# A nanobody at the surface of AmpD

The target is 1,6-anhydro-N-acetylmuramyl-L-alanine amidase AmpD: MQFDPQSGWCQGVSHCPSPNFNARPEGTLVSLLVIHNISLPPGQFGTGKVQCFFQNRLDANEHPYFESIAAMTVSAHFLIERDGSVFQFVSCNERAWHAGVSLFDGRDNCNDFSIGIELEGTDDEPYSDAQYAALGELARQLLSAYPGITADRIRGHSDIAPGRKTDPGPAFDWPRFLASLDSPKESA

The starting nanobody, numbered sequentially along its chain, is: QLQLVESGGGLVQAGGSLRLSCTASGRYTEAGWFRQGPGKEREFVALIDTIFDITYYADSVKGRFTISRDNAKNTLYLQMNSLKSEDTAVYYCAAPNSLEPELGGTVYWGKGTRVTVSS

Folding the sequences together gives this model.
Amino acid sequence: MQFDPQSGWCQGVSHCPSPNFNARPEGTLVSLLVIHNISLPPGQFGTGKVQCFFQNRLDANEHPYFESIAAMTVSAHFLIERDGSVFQFVSCNERAWHAGVSLFDGRDNCNDFSIGIELEGTDDEPYSDAQYAALGELARQLLSAYPGITADRIRGHSDIAPGRKTDPGPAFDWPRFLASLDSPKESA
Amino acid sequence: QLQLVESGGGLVQAGGSLRLSCTASGRYTEAGWFRQGPGKEREFVALIDTIFDITYYADSVKGRFTISRDNAKNTLYLQMNSLKSEDTAVYYCAAPNSLEPELGGTVYWGKGTRVTVSS
Repeated sequence: MQFDPQSGWCQGVSHCPSPNFNARPEGTLVSLLVIHNISLPPGQFGTGKVQCFFQNRLDANEHPYFESIAAMTVSAHFLIERDGSVFQFVSCNERAWHAGVSLFDGRDNCNDFSIGIELEGTDDEPYSDAQYAALGELARQLLSAYPGITADRIRGHSDIAPGRKTDPGPAFDWPRFLASLDSPKESA
Repeated sequence: QLQLVESGGGLVQAGGSLRLSCTASGRYTEAGWFRQGPGKEREFVALIDTIFDITYYADSVKGRFTISRDNAKNTLYLQMNSLKSEDTAVYYCAAPNSLEPELGGTVYWGKGTRVTVSS
């Protein structure tokens, strides 16, 4: 994969454009990376339903959980499925609708200045090696393209919405992920 | 633009009770209360998810505060019981705008209402 900072789209991944975005406020620099999890139906993977959800085409009649959420207009910039497949829905230069009521570093409206990555998963099931590989590669390119995202500005949804959100949950290996960002291989 | 107007703040003795109100000009999928104490950063207090009717509370207020809403009045409430001096803060309500796509999940904040808990 190769990220293009001018378009805000990653090449070599699946593009699934979502209508659920708007412009970031004028003069806003991207300075936060937020890690989420999602599974639709809850606990089920590889269904294609997350893509449907972010594109406003989730069928309310297919599952009882979908009846509750199908009218929502939400998105993230990326989804990484269990097999490591990467999908992009929104240009990283645009504002995706992923954070909700949020606060970070004394600033509200974290959608304004953040990039959202959804990992297909749950709070309690280990994420796959393929997901960590894809996430690490994607995140390294995003940090290069958006230098305002420093190591201390990479957070879980639970960190910007404490008490309200739990994702990416205790199954997410933060030390493993963060170590993958620090190490261009400088030794053999 | 979603407008949020808080009311019900004031001076109250420790151990007392107070109810805050927040009237919204439009629909929202979640709404909640945050507070900022003197010299502190703004912190989460309570939130309600209107889709699933699930309530969430900060650990520091669990069992003492109750969030609720009245759909007919488009009003969010925070019932605060067993108040402590540590609860002294400006309380803000916050909500993303309604499900309207052109407003894009922007979170709007009220101007706040002051609560002072005297010992």

All structures and binding outcomes here are computed predictions, with no experimental measurement behind them.

## CDR3 and the target loops around T73 and W97

The first variant combines L99Y and G104V and is predicted to weaken binding. In the parent, the best design so far, both positions lie in the binder's third hypervariable loop, CDR3. L99 rests against target A71, while the G104 backbone hydrogen-bonds to target R95 and W97. Both swaps add bulk, but the variant cannot be placed reliably, so the cause is unclear.

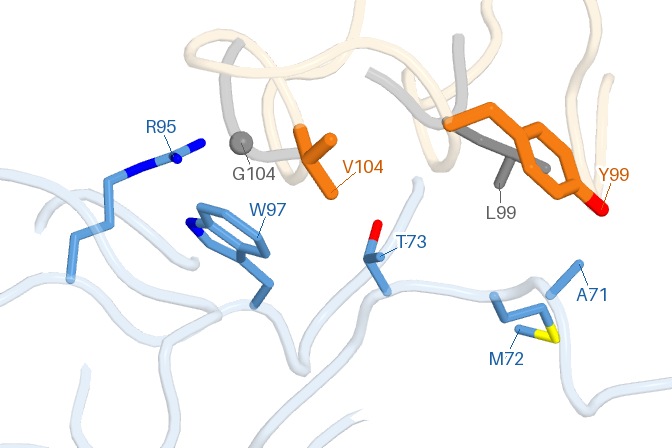
L99Y and G104V near target A71, R95 and W97, with old side chains gray, new ones orange and target residues blue. Here and below, any dashes link polar atoms that lie close in one sampled model; some don't hold up in repeat predictions, and the text doesn't count them.

E100D with G105N is predicted to strengthen binding greatly. Binder E100 has no stable partner, and D100 only grazes target T73. Where G105 merely brushes the target, N105 lies against target W97 and hydrogen-bonds to the T73 backbone, while its own backbone bonds to target R95. This bridge between target loops plausibly explains the gain, although neither swap is tested alone. The variant becomes the parent.

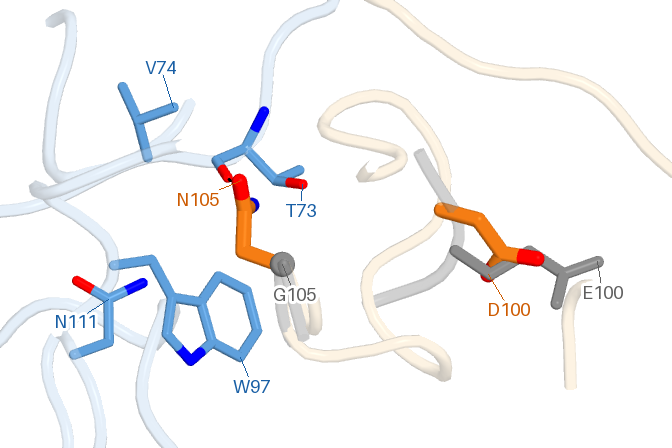
G105N and E100D beside target T73, V74, W97 and N111.

Pairing I54K with S98V is predicted to be harmful. Binder position 54, in the CDR2 region, makes no lasting contact either way. V98 keeps serine's contact with target M72 and its backbone hydrogen bonds to T73, and adds target V74. Binder F44 loses target R164, but the contacts offer no clear explanation.

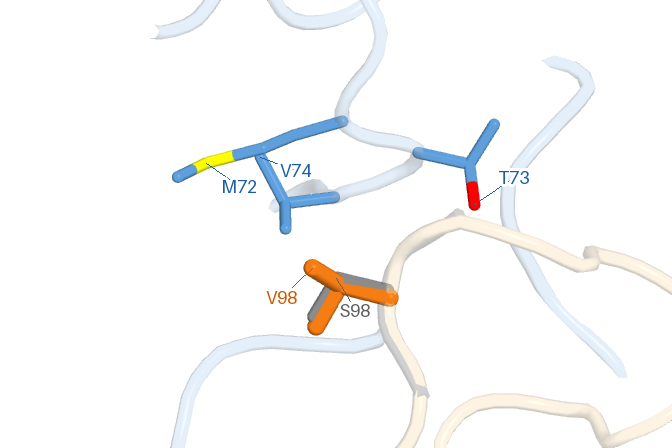
S98V beside target M72, T73 and V74.

Weaker binding is also predicted for S98Q with V107Q. Q98 adds contact with target V74. Q107 gives up valine's fit against target N109 and gains a hydrogen bond to the target S102 backbone. Farther off, binder R42 loses its salt bridge to target D108, which may outweigh these gains.

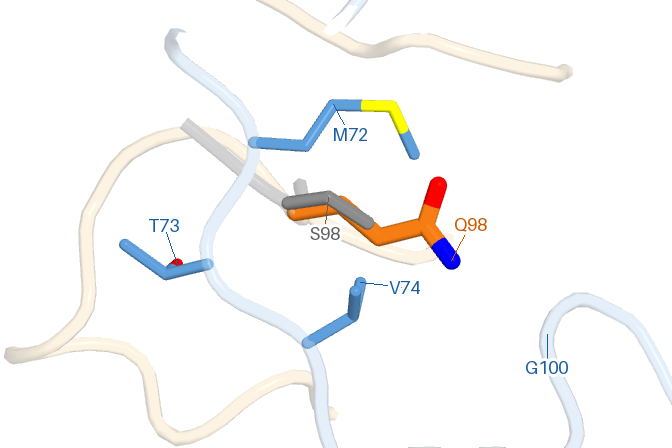
S98Q among target M72, T73, V74 and G100.

The variant carrying N105M and V107Y is predicted to weaken binding severely. It replaces both the asparagine bonded to target T73 and the compact valine against target V101 and N109, and no dependable complex emerges. Tyrosine may be too large here, though the swaps cannot be judged separately.

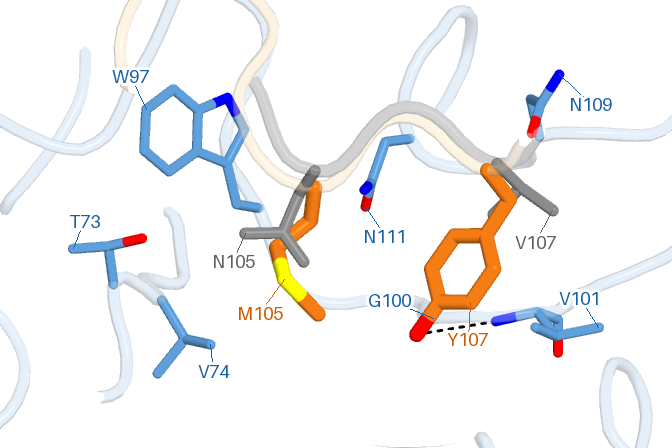
N105M and V107Y near target T73, W97, V101 and N109.

G104I together with V107H is predicted to be very harmful. The parent's backbone bonds from these positions to target R95, W97 and N109 cannot be assessed, because the variant's placement is uncertain. Every larger residue tried at binder position 107 has accompanied a loss, which suggests limited room.

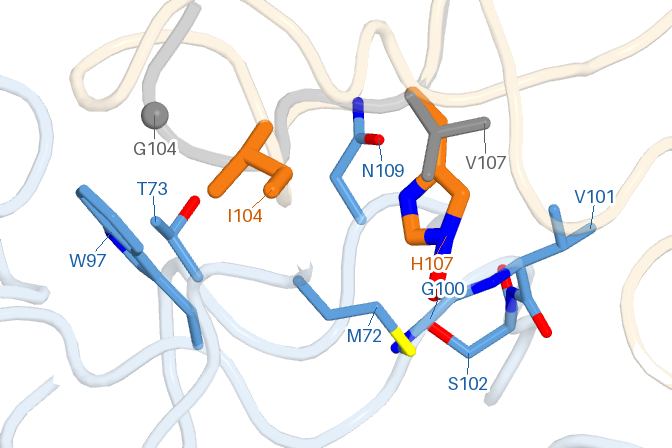
V107H and G104I near target W97, V101, S102 and N109.

## Around target V101 and R164

Combining P96A with S98V is predicted to be very helpful. Binder P96 touches target V101, whereas A96 has no steady partner. V98 again adds target V74 while keeping the backbone bonds to T73. Since S98V also appears in a losing variant, the valine contact is an incomplete explanation. Removing proline's rigid ring may let CDR3 settle more comfortably. Both swaps pass into the new parent.

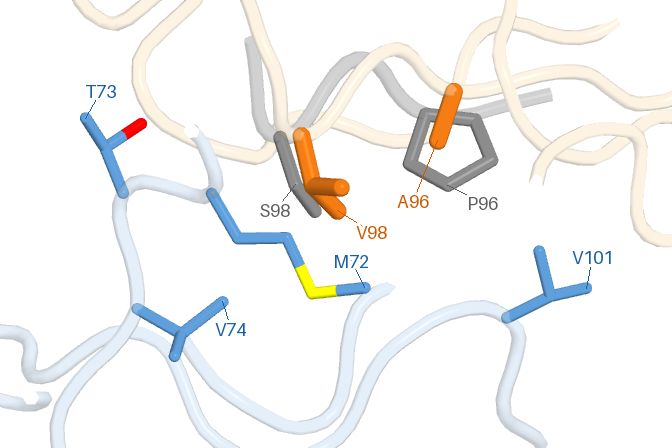
S98V and P96A with target M72, T73, V74 and V101.

E30R with L47K is predicted to weaken binding sharply. In the parent, binder E30 forms a salt bridge with target R164, and L47 lies against target V101 and R164. The variant has no trustworthy placement. Putting positive charges beside an arginine, while removing its acidic partner and a hydrophobic contact, is a likely cause.

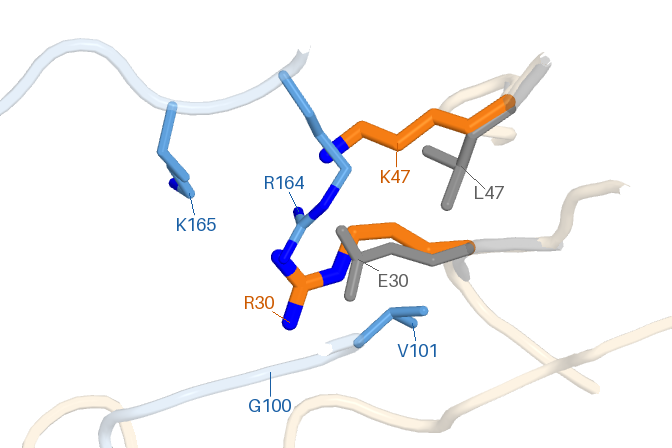
L47K and E30R, laid onto the parent's pose, near target V101, R164 and K165.

For Y56E with N105H, the prediction is weaker binding. Binder Y56 leans on target R164, but glutamate scarcely reaches it despite the complementary charge. H105 preserves asparagine's contacts and adds target V74 and further hydrogen bonding to T73, while binder V98 loses V74. The missing aromatic surface may be the greater cost.

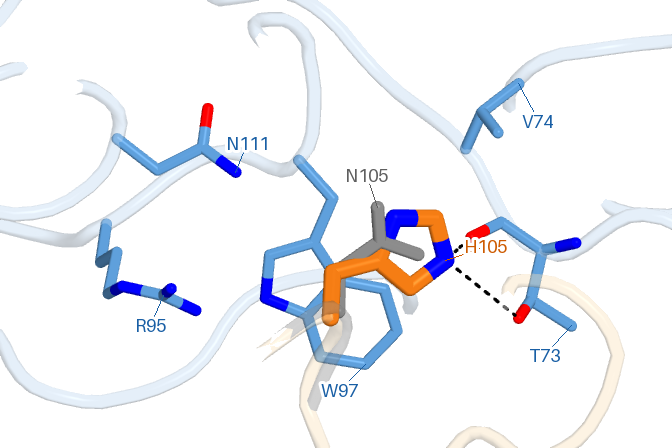
N105H among target T73, V74, R95 and W97.

## The target helix at Y65 and the surface around W97

F52Q with P101Y is predicted to leave binding about unchanged, so the parent stays. Binder F52 covers Y65, S68 and I69 on a target helix, whereas glutamine offers only a hydrogen bond to Y65. Binder Y101 retains proline's contacts with target T73 and W97 and reaches target P19, bonding to its backbone. A loss and a gain may cancel.

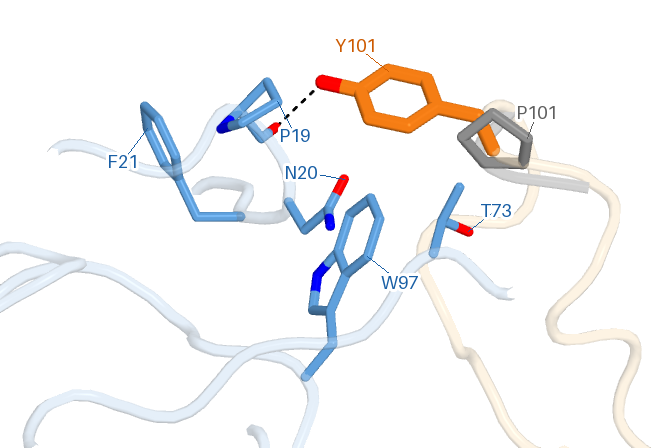
P101Y near target P19, T73 and W97.

The swaps V98F and G104I are predicted to be harmless, though without benefit. F98 trades target M72 and V74 for G100. I104 adds contact with target N22 and W97, and both positions keep their backbone hydrogen bonds. Glycine is thus dispensable at 104 in this setting, which casts suspicion on V107H in the earlier pairing.

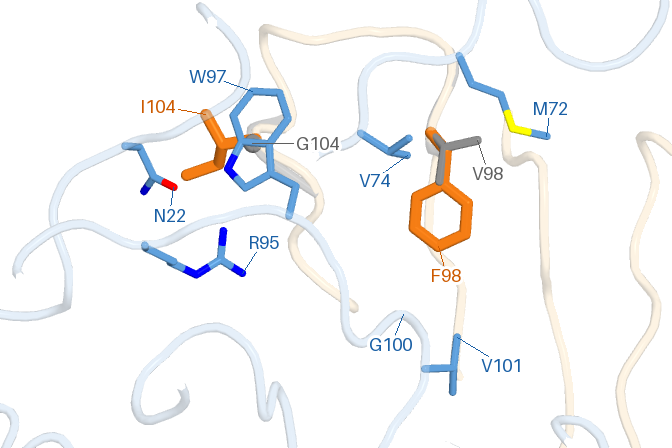
V98F and G104I with target N22, M72, V74, W97 and G100.

Little change in binding is predicted for F52L with N105M. L52 only skims the target helix that phenylalanine covers. M105 loses the hydrogen bond to target T73 but spreads across target V74, W97, H98 and G100, so nonpolar contact may substitute for the polar link. Its tolerance here points toward V107Y as the earlier liability.

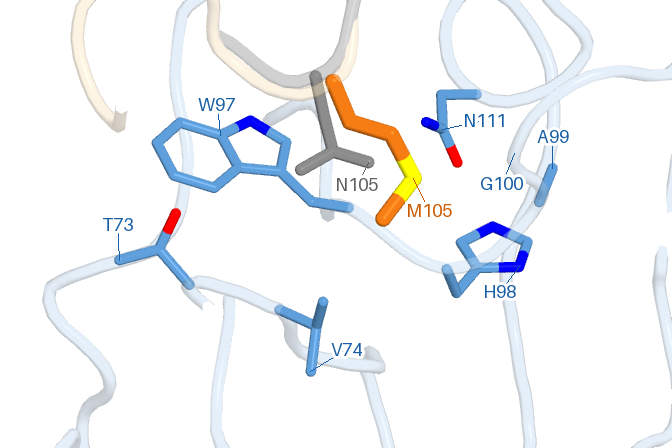
N105M beside target T73, V74, W97, H98 and G100.

F52M with V98F is predicted to be neutral. Of the target helix contacts, M52 keeps only Y65. F98 exchanges target V74 for G100 while holding M72 and the backbone bonds to T73. Such bonds need no particular side chain, which may explain the latitude.

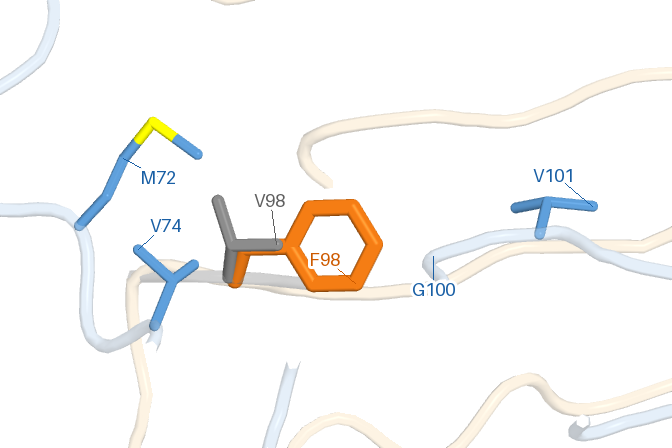
V98F among target M72, V74, G100 and V101.

## CDR3 between target W97 and N109

Together, D100R and V107T are predicted to be harmless. Binder D100 hardly meets target T73 and R100 finds no partner, so the charge reversal seems to fall outside the interface. Threonine, branched and sized like valine, keeps target V101 and the backbone bond to target N109, although it no longer nestles against N109.

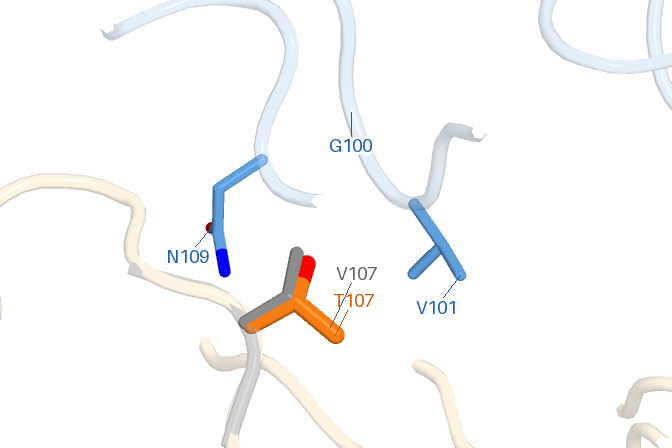
V107T beside target G100, V101 and N109.

N105W with T106N is predicted neither to strengthen nor to weaken binding. W105 gives up asparagine's hydrogen bonds and covers target V74, W97, H98 and G100, again suggesting that broad contact can compensate. Binder position 106 stays at the fringe of target R95 and N109.

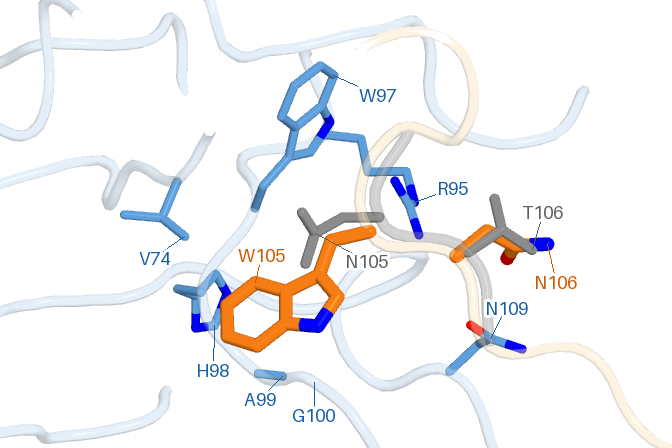
N105W and T106N near target V74, R95, W97, H98 and N109.

With L47V and G104H, predicted binding holds level. The shorter V47 loses target V101 but keeps R164. H104 retains glycine's backbone bonds, lies against target N22 and W97, and hydrogen-bonds to N22. Binder N105 meanwhile loses its bond to target R95, so the changes may balance.

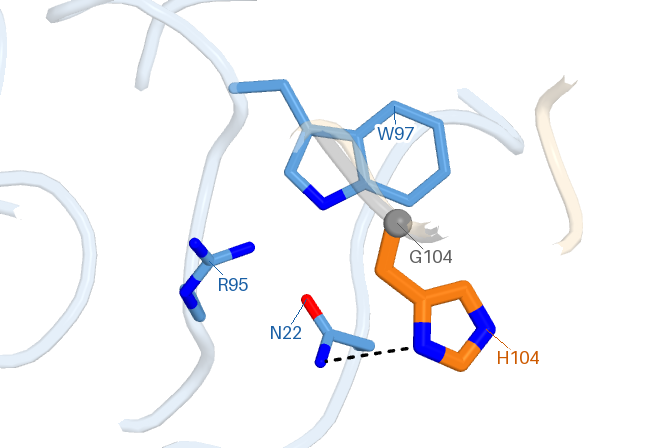
G104H with target N22, R95 and W97.

T106E with V107T is predicted to make no real difference. Like the threonine it replaces, E106 only brushes target R95 and N109, and it forms no salt bridge. T107 again keeps target V101 and the backbone bond to N109.

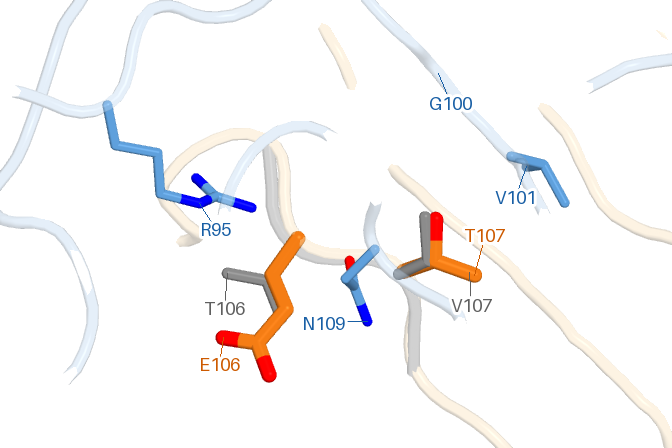
V107T and T106E near target R95, V101 and N109.

## The base of CDR3

A96K with V98S is predicted to be harmless. Unlike alanine, K96 reaches target G100 and V101. S98 loses target M72 and V74 but keeps the backbone bonds to T73. That serine can return suggests that removing proline mattered in the earlier gain, although lysine may instead be compensating for the lost valine.

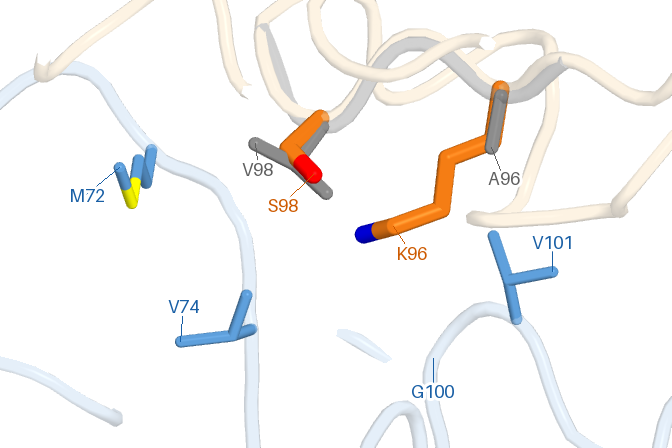
V98S and A96K beside target M72, V74, G100 and V101.

## The interface as a whole

The best design carries P96A, S98V, E100D and G105N and is predicted to bind far better than the start, with a confidently modelled interface: QLQLVESGGGLVQAGGSLRLSCTASGRYTEAGWFRQGPGKEREFVALIDTIFDITYYADSVKGRFTISRDNAKNTLYLQMNSLKSEDTAVYYCAAANVLDPELGNTVYWGKGTRVTVSS

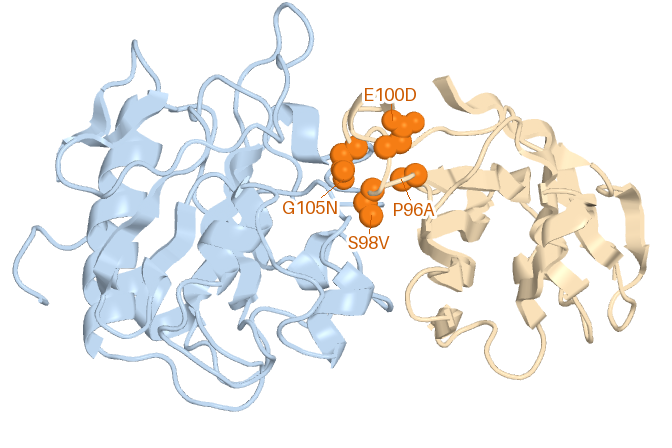
The final complex, with the target pale blue, the binder pale orange and side chains that differ from the start as orange spheres.

The predictions favor a CDR3 held by its backbone, with binder position 98 bonded to target T73, 104 to target R95 and W97, and 107 to target N109. Position 107 fares best with compact valine or threonine. Position 105 suits a side chain that reaches target W97, whether hydrogen-bonding asparagine or broader methionine or tryptophan. Positions 98, 100, 104 and 106 accept varied side chains in the final background, and extra contacts there do not ensure improvement.

Outside CDR3, the favored binder pairs E30 with target R164 and R42 with target D108. It keeps a hydrophobic residue at 47 and tyrosine at 56 against R164, while position 52 is more forgiving. Because every swap comes paired, the cautions are inferences: the predictions lean against proline at 96, large side chains at 107, glutamate at 56 and positive charges facing target R164.